Scientist: How can a small helical binder cover the greasy side chains of Sclerotinia sclerotiorum ubiquitin-like protein ATG12 while accommodating the charged ones nearby?

The target: MTSSLLLTNLPHDSSSALEHAFSFPTAKITVRFQPIGSAPILQRPVSKISSSQQRFETVVAYLRRVLKLDRKGGEGDSVFLYVNSCFAPALDEVVGNLHRCFKDSKDQLIVTYSMTPAFG

The starting binder, our first template: SNKEERMKALAKLIVKHLIKNFEDDPSAKEVERVLMRAMEEGSYEELRKNLRQYFMGISDSQIDIIINLMKKVVN

This is the structural model for those sequences.
């Protein structure tokens, strides 16, 4: 109940504003990043995707940013991402679909990554 | 106090909108703590950094809405 609505106007206005900002699809998916081989270990390997309608490109861009790959001009800046051990998703794949198909027993989407191609 | 109660209520409301099954998700307490710290300190730059780290693909406009709500409660 919004008992303080008139005094603050925040609980009622706050719920409406947040609902519009985070309207469906809401952020529902936990992604866990795991390095393969010599790939750098992330200090924070778990993050949530903000919407199940996000494309895999969002996951790739996030990982590249936290690994600081986009700031190395002229170097090979490849990173290879996989789900279900060996499947490399297309950039336009909807993350909600990947999660539905490949989520683990903790409802997480495990994304492994390598600085070199890992599976062939 | 009434102000602190409103801050806590807003932090819980924000977490409810960001995290599915927030009562069972250990990251919910962490996000709530970061939100409370931002409101207590009046500093929102570190919050913006943390939210981008916790939530892939969150937009600046979504973060701005959160911060504007927090400013209303603090002021």
């Amino acid at each position: 109940m919004t008992s303080s609505l008139l005094l603050t106007n925040l609980p009622h206005d706050s719920s409406s504003a947040l609902e519009h900002a985070f309207s469906f699809p809401t952020a529902k998916i936990t992604v866990r990043f795991q390095p393969i081989g010599s790939a750098p270990i992330l200090q924070r390997p778990v993050s949530k995707i903000s919407s199940s309608q996000q494309r895999f490109e969002t996951v790739v861009a996030y990982l590249r940013r936290v690994l600081k790959l986009d700031r190395k001009g002229g170097e090979g800046d490849s990173v290879f991402l996989y789900v279900n051990s060996c499947f490399a998703p297309a950039l336009d794949e909807v993350v909600g679909n990947l999660h539905r198909c490949f989520k683990d027993s903790k409802d997480q989407l495990i994304v492994t990554y390598s600085m070199t191609p890992a599976f062939g | 106090s009434n102000k602190e109660e409103r801050m806590k209520a807003l932090a819980k409301l924000i977490v409810k909108h960001l995290i599915k099954n927030f009562e069972d998700d250990p990251s919910a307490k962490e996000v709530e703590r970061v939100l409370m710290r931002a409101m207590e300190e009046g500093s929102y730059e570190e919050l913006r950094k943390n939210l981008r780290q916790y939530f892939m693909g969150i937009s600046d406009s979504q973060i701005d809405i959160i911060i504007n709500l927090m400013k209303k409660v603090v002021n």

Colleague: All structures and binding effects here are a prediction model's plausible guesses, not measurements.

Scientist: Binder Arg52 grazes target Arg65, and Tyr54 rests against target Arg44. What happens to binding with Arg52→Lys + Tyr54→Phe?

Colleague: It likely stays put. Lys52's backbone hydrogen-bonds to Arg65, and Phe54 keeps the tyrosine's contacts, suggesting the hydroxyl is dispensable.

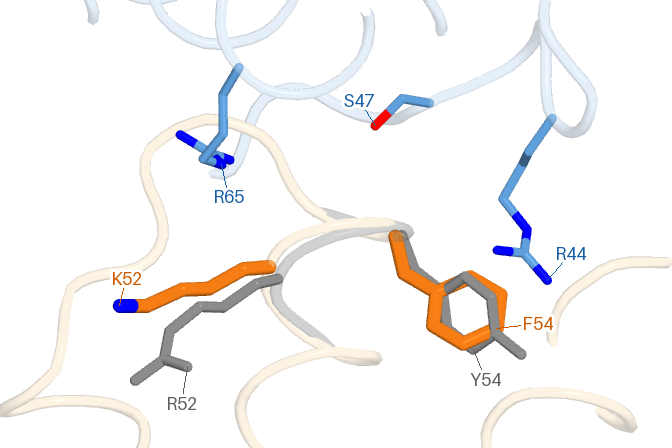
Arg52→Lys + Tyr54→Phe, old side chains gray and new orange, with target Arg44, Ser47 and Arg65 in blue. These views use one predicted model apiece and draw its polar contacts as dashes; a bond that most other predictions lack is treated as absent in the text.

Scientist: His17 touches target Leu18 and Glu19. Would the binder bind better or worse after His17→Tyr + Tyr54→Phe?

Colleague: Worse, by prediction. Tyr17 keeps both neighbours, so its contacts don't explain the drop.

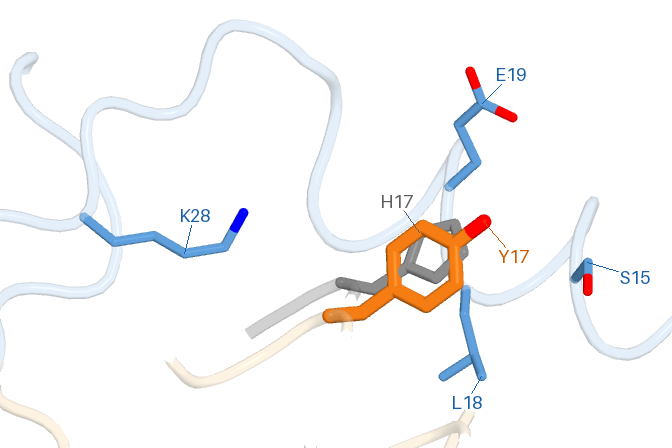
His17→Tyr beside target Leu18 and Glu19.

Scientist: Arg6 has no steady partner, and binder Leu10 brushes target Ser14. Does Arg6→Leu + Leu10→Thr + His17→Met make a weaker binder?

Colleague: Yes, predicted to be far weaker. No reliable docking emerges, and no single replacement can be blamed.

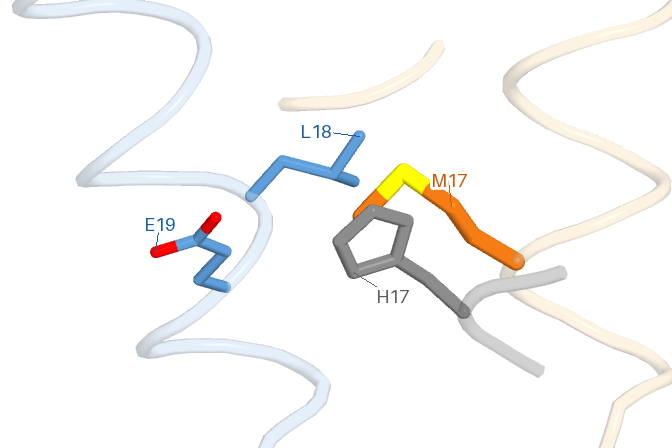
His17→Met near target Leu18 and Glu19, with the old binder overlaid on the new pose.

Scientist: Met56 nestles among target Val31, Phe33, Ile49, Val59 and Tyr62. With His17→Val + Met56→Val, would binding get stronger?

Colleague: No, it is expected to weaken, and the binder's placement becomes uncertain. Valine may be too short for that pocket, though His17 changes too.

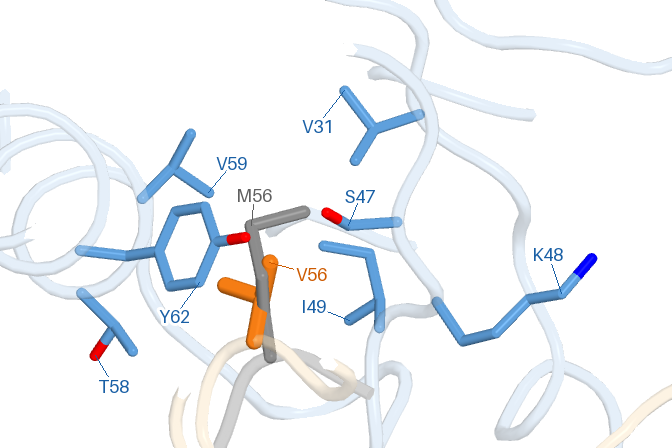
Met56→Val with target Val31, Ile49, Val59 and Tyr62.

Scientist: Phe55 leans on target Lys48, while Lys72 lacks a steady contact. What happens with Phe55→Tyr + Lys72→Glu?

Colleague: Predicted binding stays put, and so does the template. Glu72 meets target Pro11 while Tyr55 loosens from Lys48, perhaps an even trade.

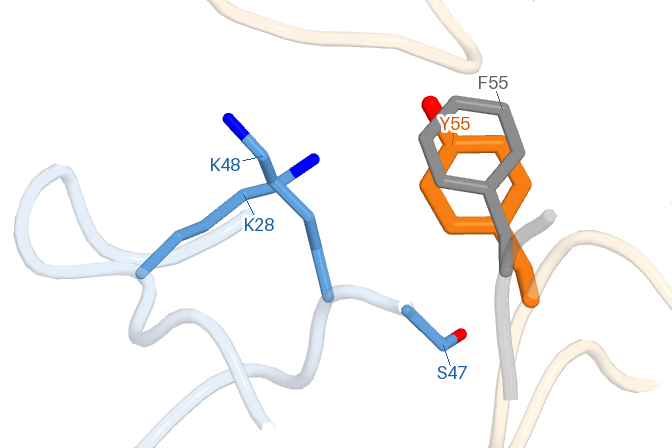
Phe55→Tyr near target Lys28, Ser47 and Lys48.

Scientist: Asp25 forms a salt bridge with target Lys48. Better or worse after Arg6→Lys + Asp25→Gly + Tyr54→Phe?

Colleague: Better, as modelled, and this candidate becomes the template. The binder shifts and loses that bridge. Lys6 touches target Asn9, Phe54's backbone bonds to target Arg44, and Asn21 reaches target Phe22. Glycine's flexibility might permit the shift, but its effect isn't isolated.

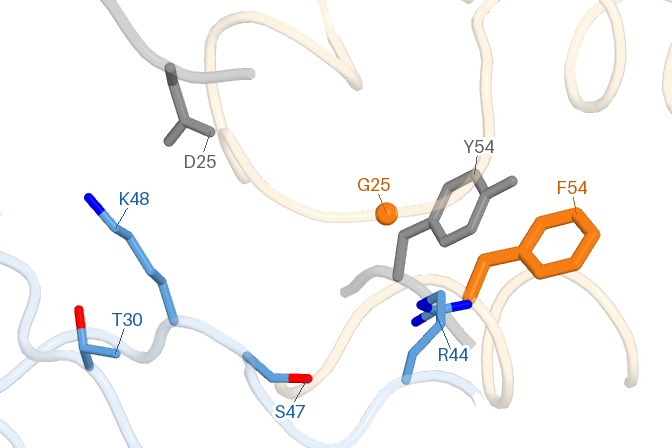
Tyr54→Phe + Asp25→Gly with target Arg44, Ser47 and Lys48.

Scientist: Asn21 now hydrogen-bonds to target Phe22's backbone, and Arg52 lies against target Arg65. Does Asn21→Ala + Arg52→Lys weaken binding?

Colleague: No, computed binding strengthens, and both carry forward. Lys52 keeps its neighbour, Ala21 contacts target Phe22 and Phe24, and Asp24 gains a salt bridge to target Arg44. A methyl group may suit those rings better than an amide.

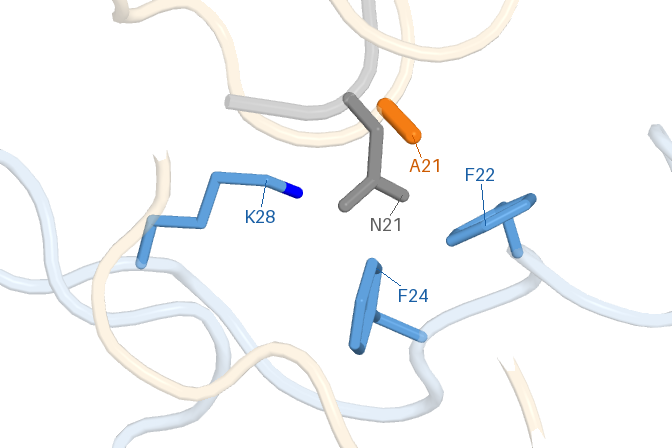
Asn21→Ala beside target Phe22, Phe24 and Lys28.

Scientist: Leu13 sits against target Leu10, Ser14, Ser15 and Leu18. With Leu13→Arg + Asp24→Phe, would binding get stronger?

Colleague: No, it is predicted to weaken instead. Arg13 adds hydrogen bonds but brings charge beside leucines, and Phe24 forfeits the Arg44 bridge. Either could hurt.

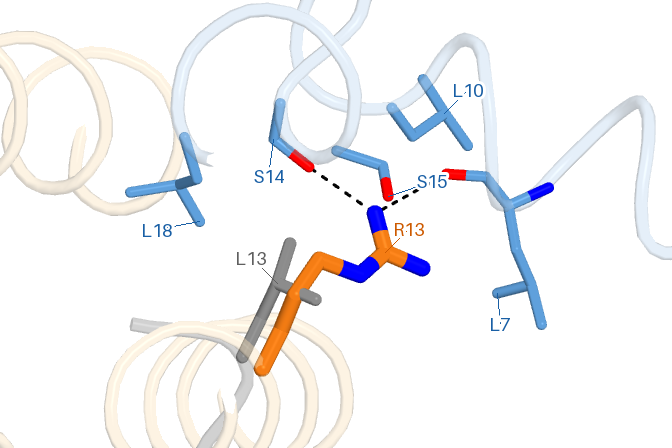
Leu13→Arg among target Leu7, Ser14 and Leu18.

Scientist: Gly57's backbone bonds to target Ser50 and Gln54. What happens with His17→Gln + Gly57→Tyr?

Colleague: Modelled binding falls sharply. Gln17 loses the histidine's contact with target Ser15. Tyr57 presses against target Phe24 and Ile49 but lacks glycine's hydrogen bonds, so its bulk may disturb the loop.

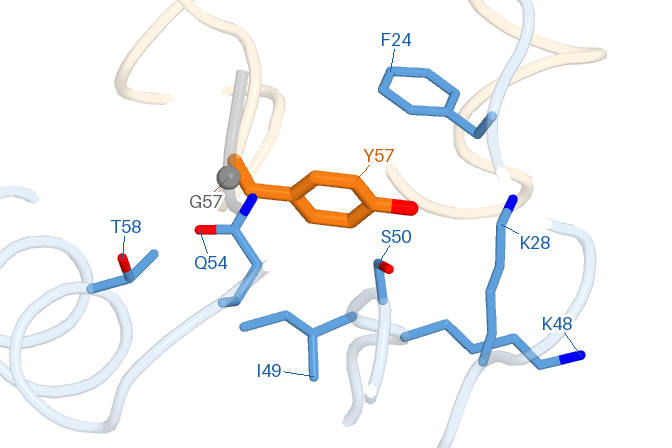
Gly57→Tyr with target Phe24, Ile49, Ser50 and Gln54.

Scientist: Gln62 bonds to target Ala21's backbone and touches target Phe22. Better or worse after Leu13→Tyr + Gln62→Trp?

Colleague: Far worse, the prediction says, with no dependable bound arrangement. Either large ring might crowd the target's helix.

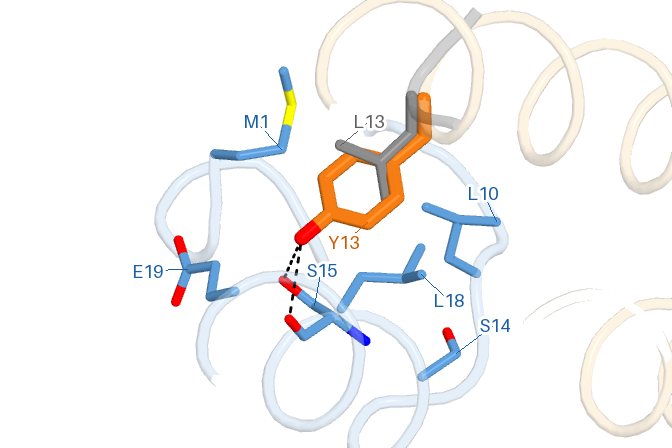
Leu13→Tyr near target Ser14, Ser15 and Leu18.

Scientist: Lys20 and Lys49 lack steady partners, while Gln53 contacts target Arg65. Does Lys20→Arg + Lys49→Glu + Gln53→Asp weaken binding?

Colleague: No, predicted binding is about unchanged, so the template stays. Arg20 pairs with target Glu19, and both acids with Arg65. Exposed salt bridges may barely repay the cost of displacing water.

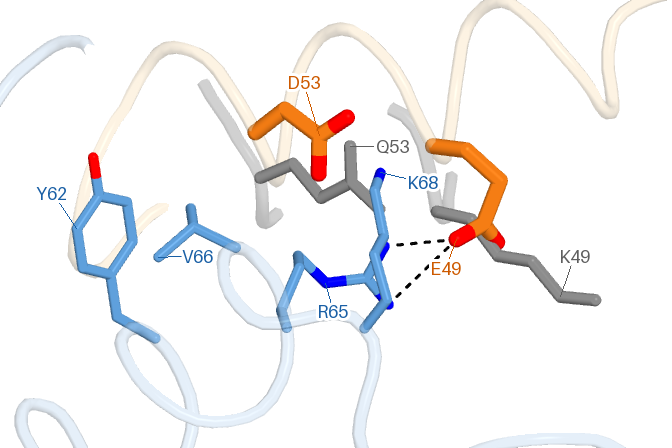
Gln53→Asp + Lys49→Glu beside target Arg65 and Lys68.

Scientist: Binder Leu18 meets target Phe22, and Gly25 skims target Arg44. Would Leu18→Ile + Gly25→Trp strengthen binding?

Colleague: No, it is expected to stay similar, and neither is kept. Ile18 holds the same contact. Trp25 covers target Arg44 and Val46, possibly offset by the loss of Asp24's bridge.

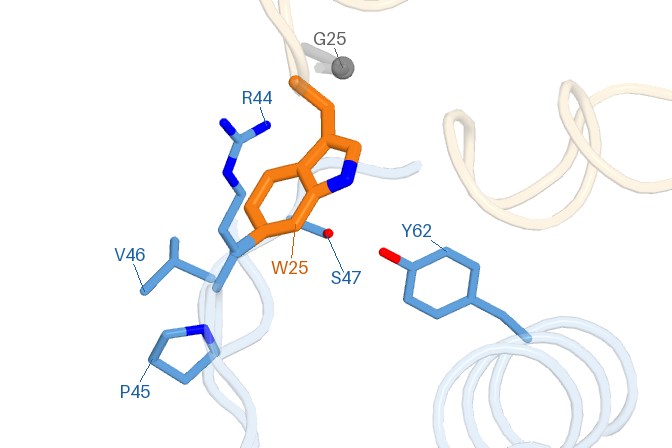
Gly25→Trp with target Arg44 and Val46.

Scientist: Asn2 makes no lasting contact, and binder Leu10 only grazes target Leu10 and Ser14. What happens with Asn2→Phe + Leu10→Phe?

Colleague: Computed binding rises slightly, giving a new template. Phe10 settles against Ser14 while Phe2 stays unengaged. Other contacts are lost, so the cause is unclear.

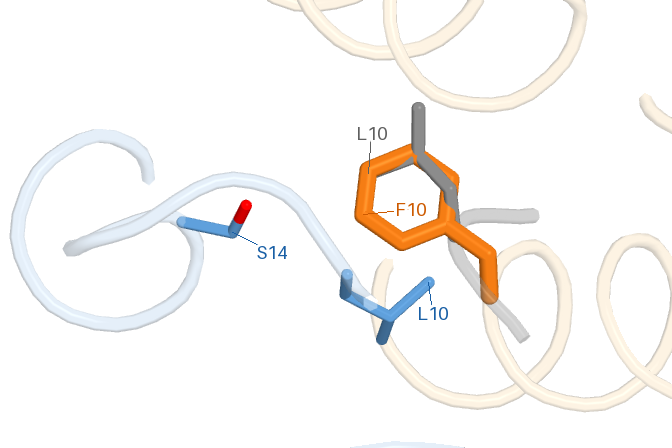
Leu10→Phe beside target Leu10 and Ser14.

Scientist: His17 now hydrogen-bonds to target Ser15, and Met56 still occupies its pocket. Better or worse after His17→Gln + Met56→Phe?

Colleague: Much worse, as modelled. Gln17 loses those bonds, while Phe56 keeps the pocket contacts and adds target Thr58. A rigid ring may fit poorly, but both candidates with Gln17 fall sharply, so glutamine could be responsible.

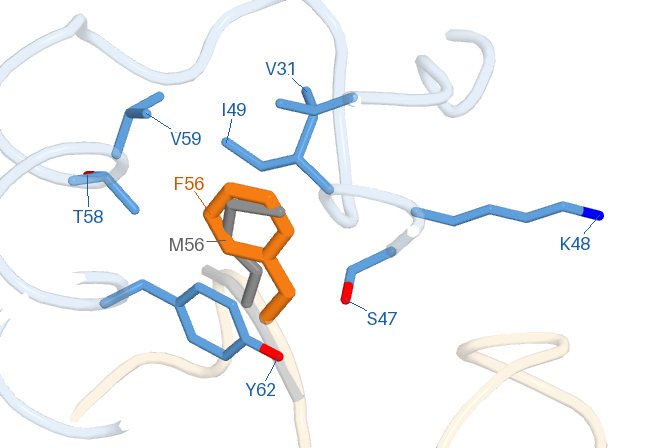
Met56→Phe among target Val31, Ile49, Thr58 and Tyr62.

Scientist: Phe10 touches target Ser14, Lys49 remains unpaired, and Ile65 meets target Ala21. Does Phe10→Leu + Lys49→Glu + Ile65→Val make a weaker binder?

Colleague: No, a stronger one by prediction, and all three are kept. Leu10 eases off Ser14, Glu49 pairs with target Arg65, and Val65 contacts target Ala17 and Ala21. Valine may let the helices sit closer, though the replacements' contributions can't be separated.

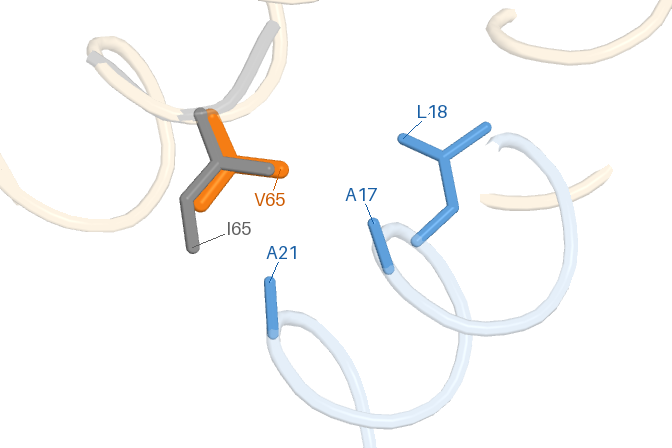
Ile65→Val beside target Ala17, Leu18 and Ala21.

Scientist: Which candidate is best overall?

Colleague: That one, predicted to bind far better than the start. It carries Asn2→Phe + Arg6→Lys + Asn21→Ala + Asp25→Gly + Lys49→Glu + Arg52→Lys + Tyr54→Phe + Ile65→Val.

Its sequence: SFKEEKMKALAKLIVKHLIKAFEDGPSAKEVERVLMRAMEEGSYEELRENLKQFFMGISDSQIDVIINLMKKVVN

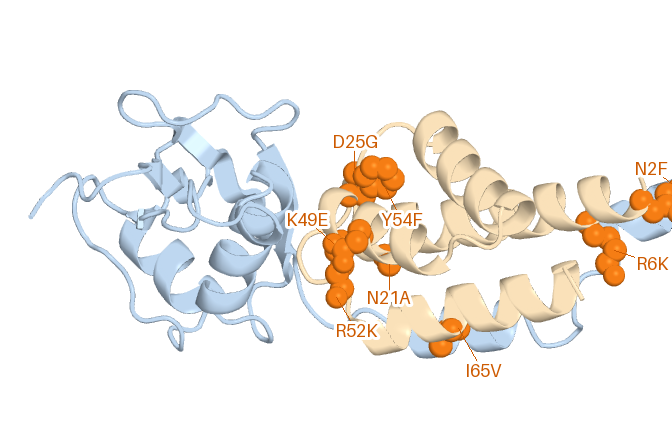
The final complex, target pale blue and binder pale orange, with changed side chains as orange spheres.

Scientist: What does this target want from a binder?

Colleague: The predictions favor nonpolar cover for its helix: binder Leu13, Ile14 and Leu69 on target Leu18, and binder Leu18, Ile58 and Ile66 on target Phe22, with small side chains at binder positions 21 and 65. They also favor flexible Met56 in the hydrophobic pocket, and acidic Asp24 and Glu49 facing target Arg44 and Arg65, although extra salt bridges don't assure a gain.

They argue against replacing binder His17, since every candidate lacking it fares worse, and against arginine or tyrosine at 13 and large rings at 57 or 62. Each warning is an inference, because these replacements all come in combinations.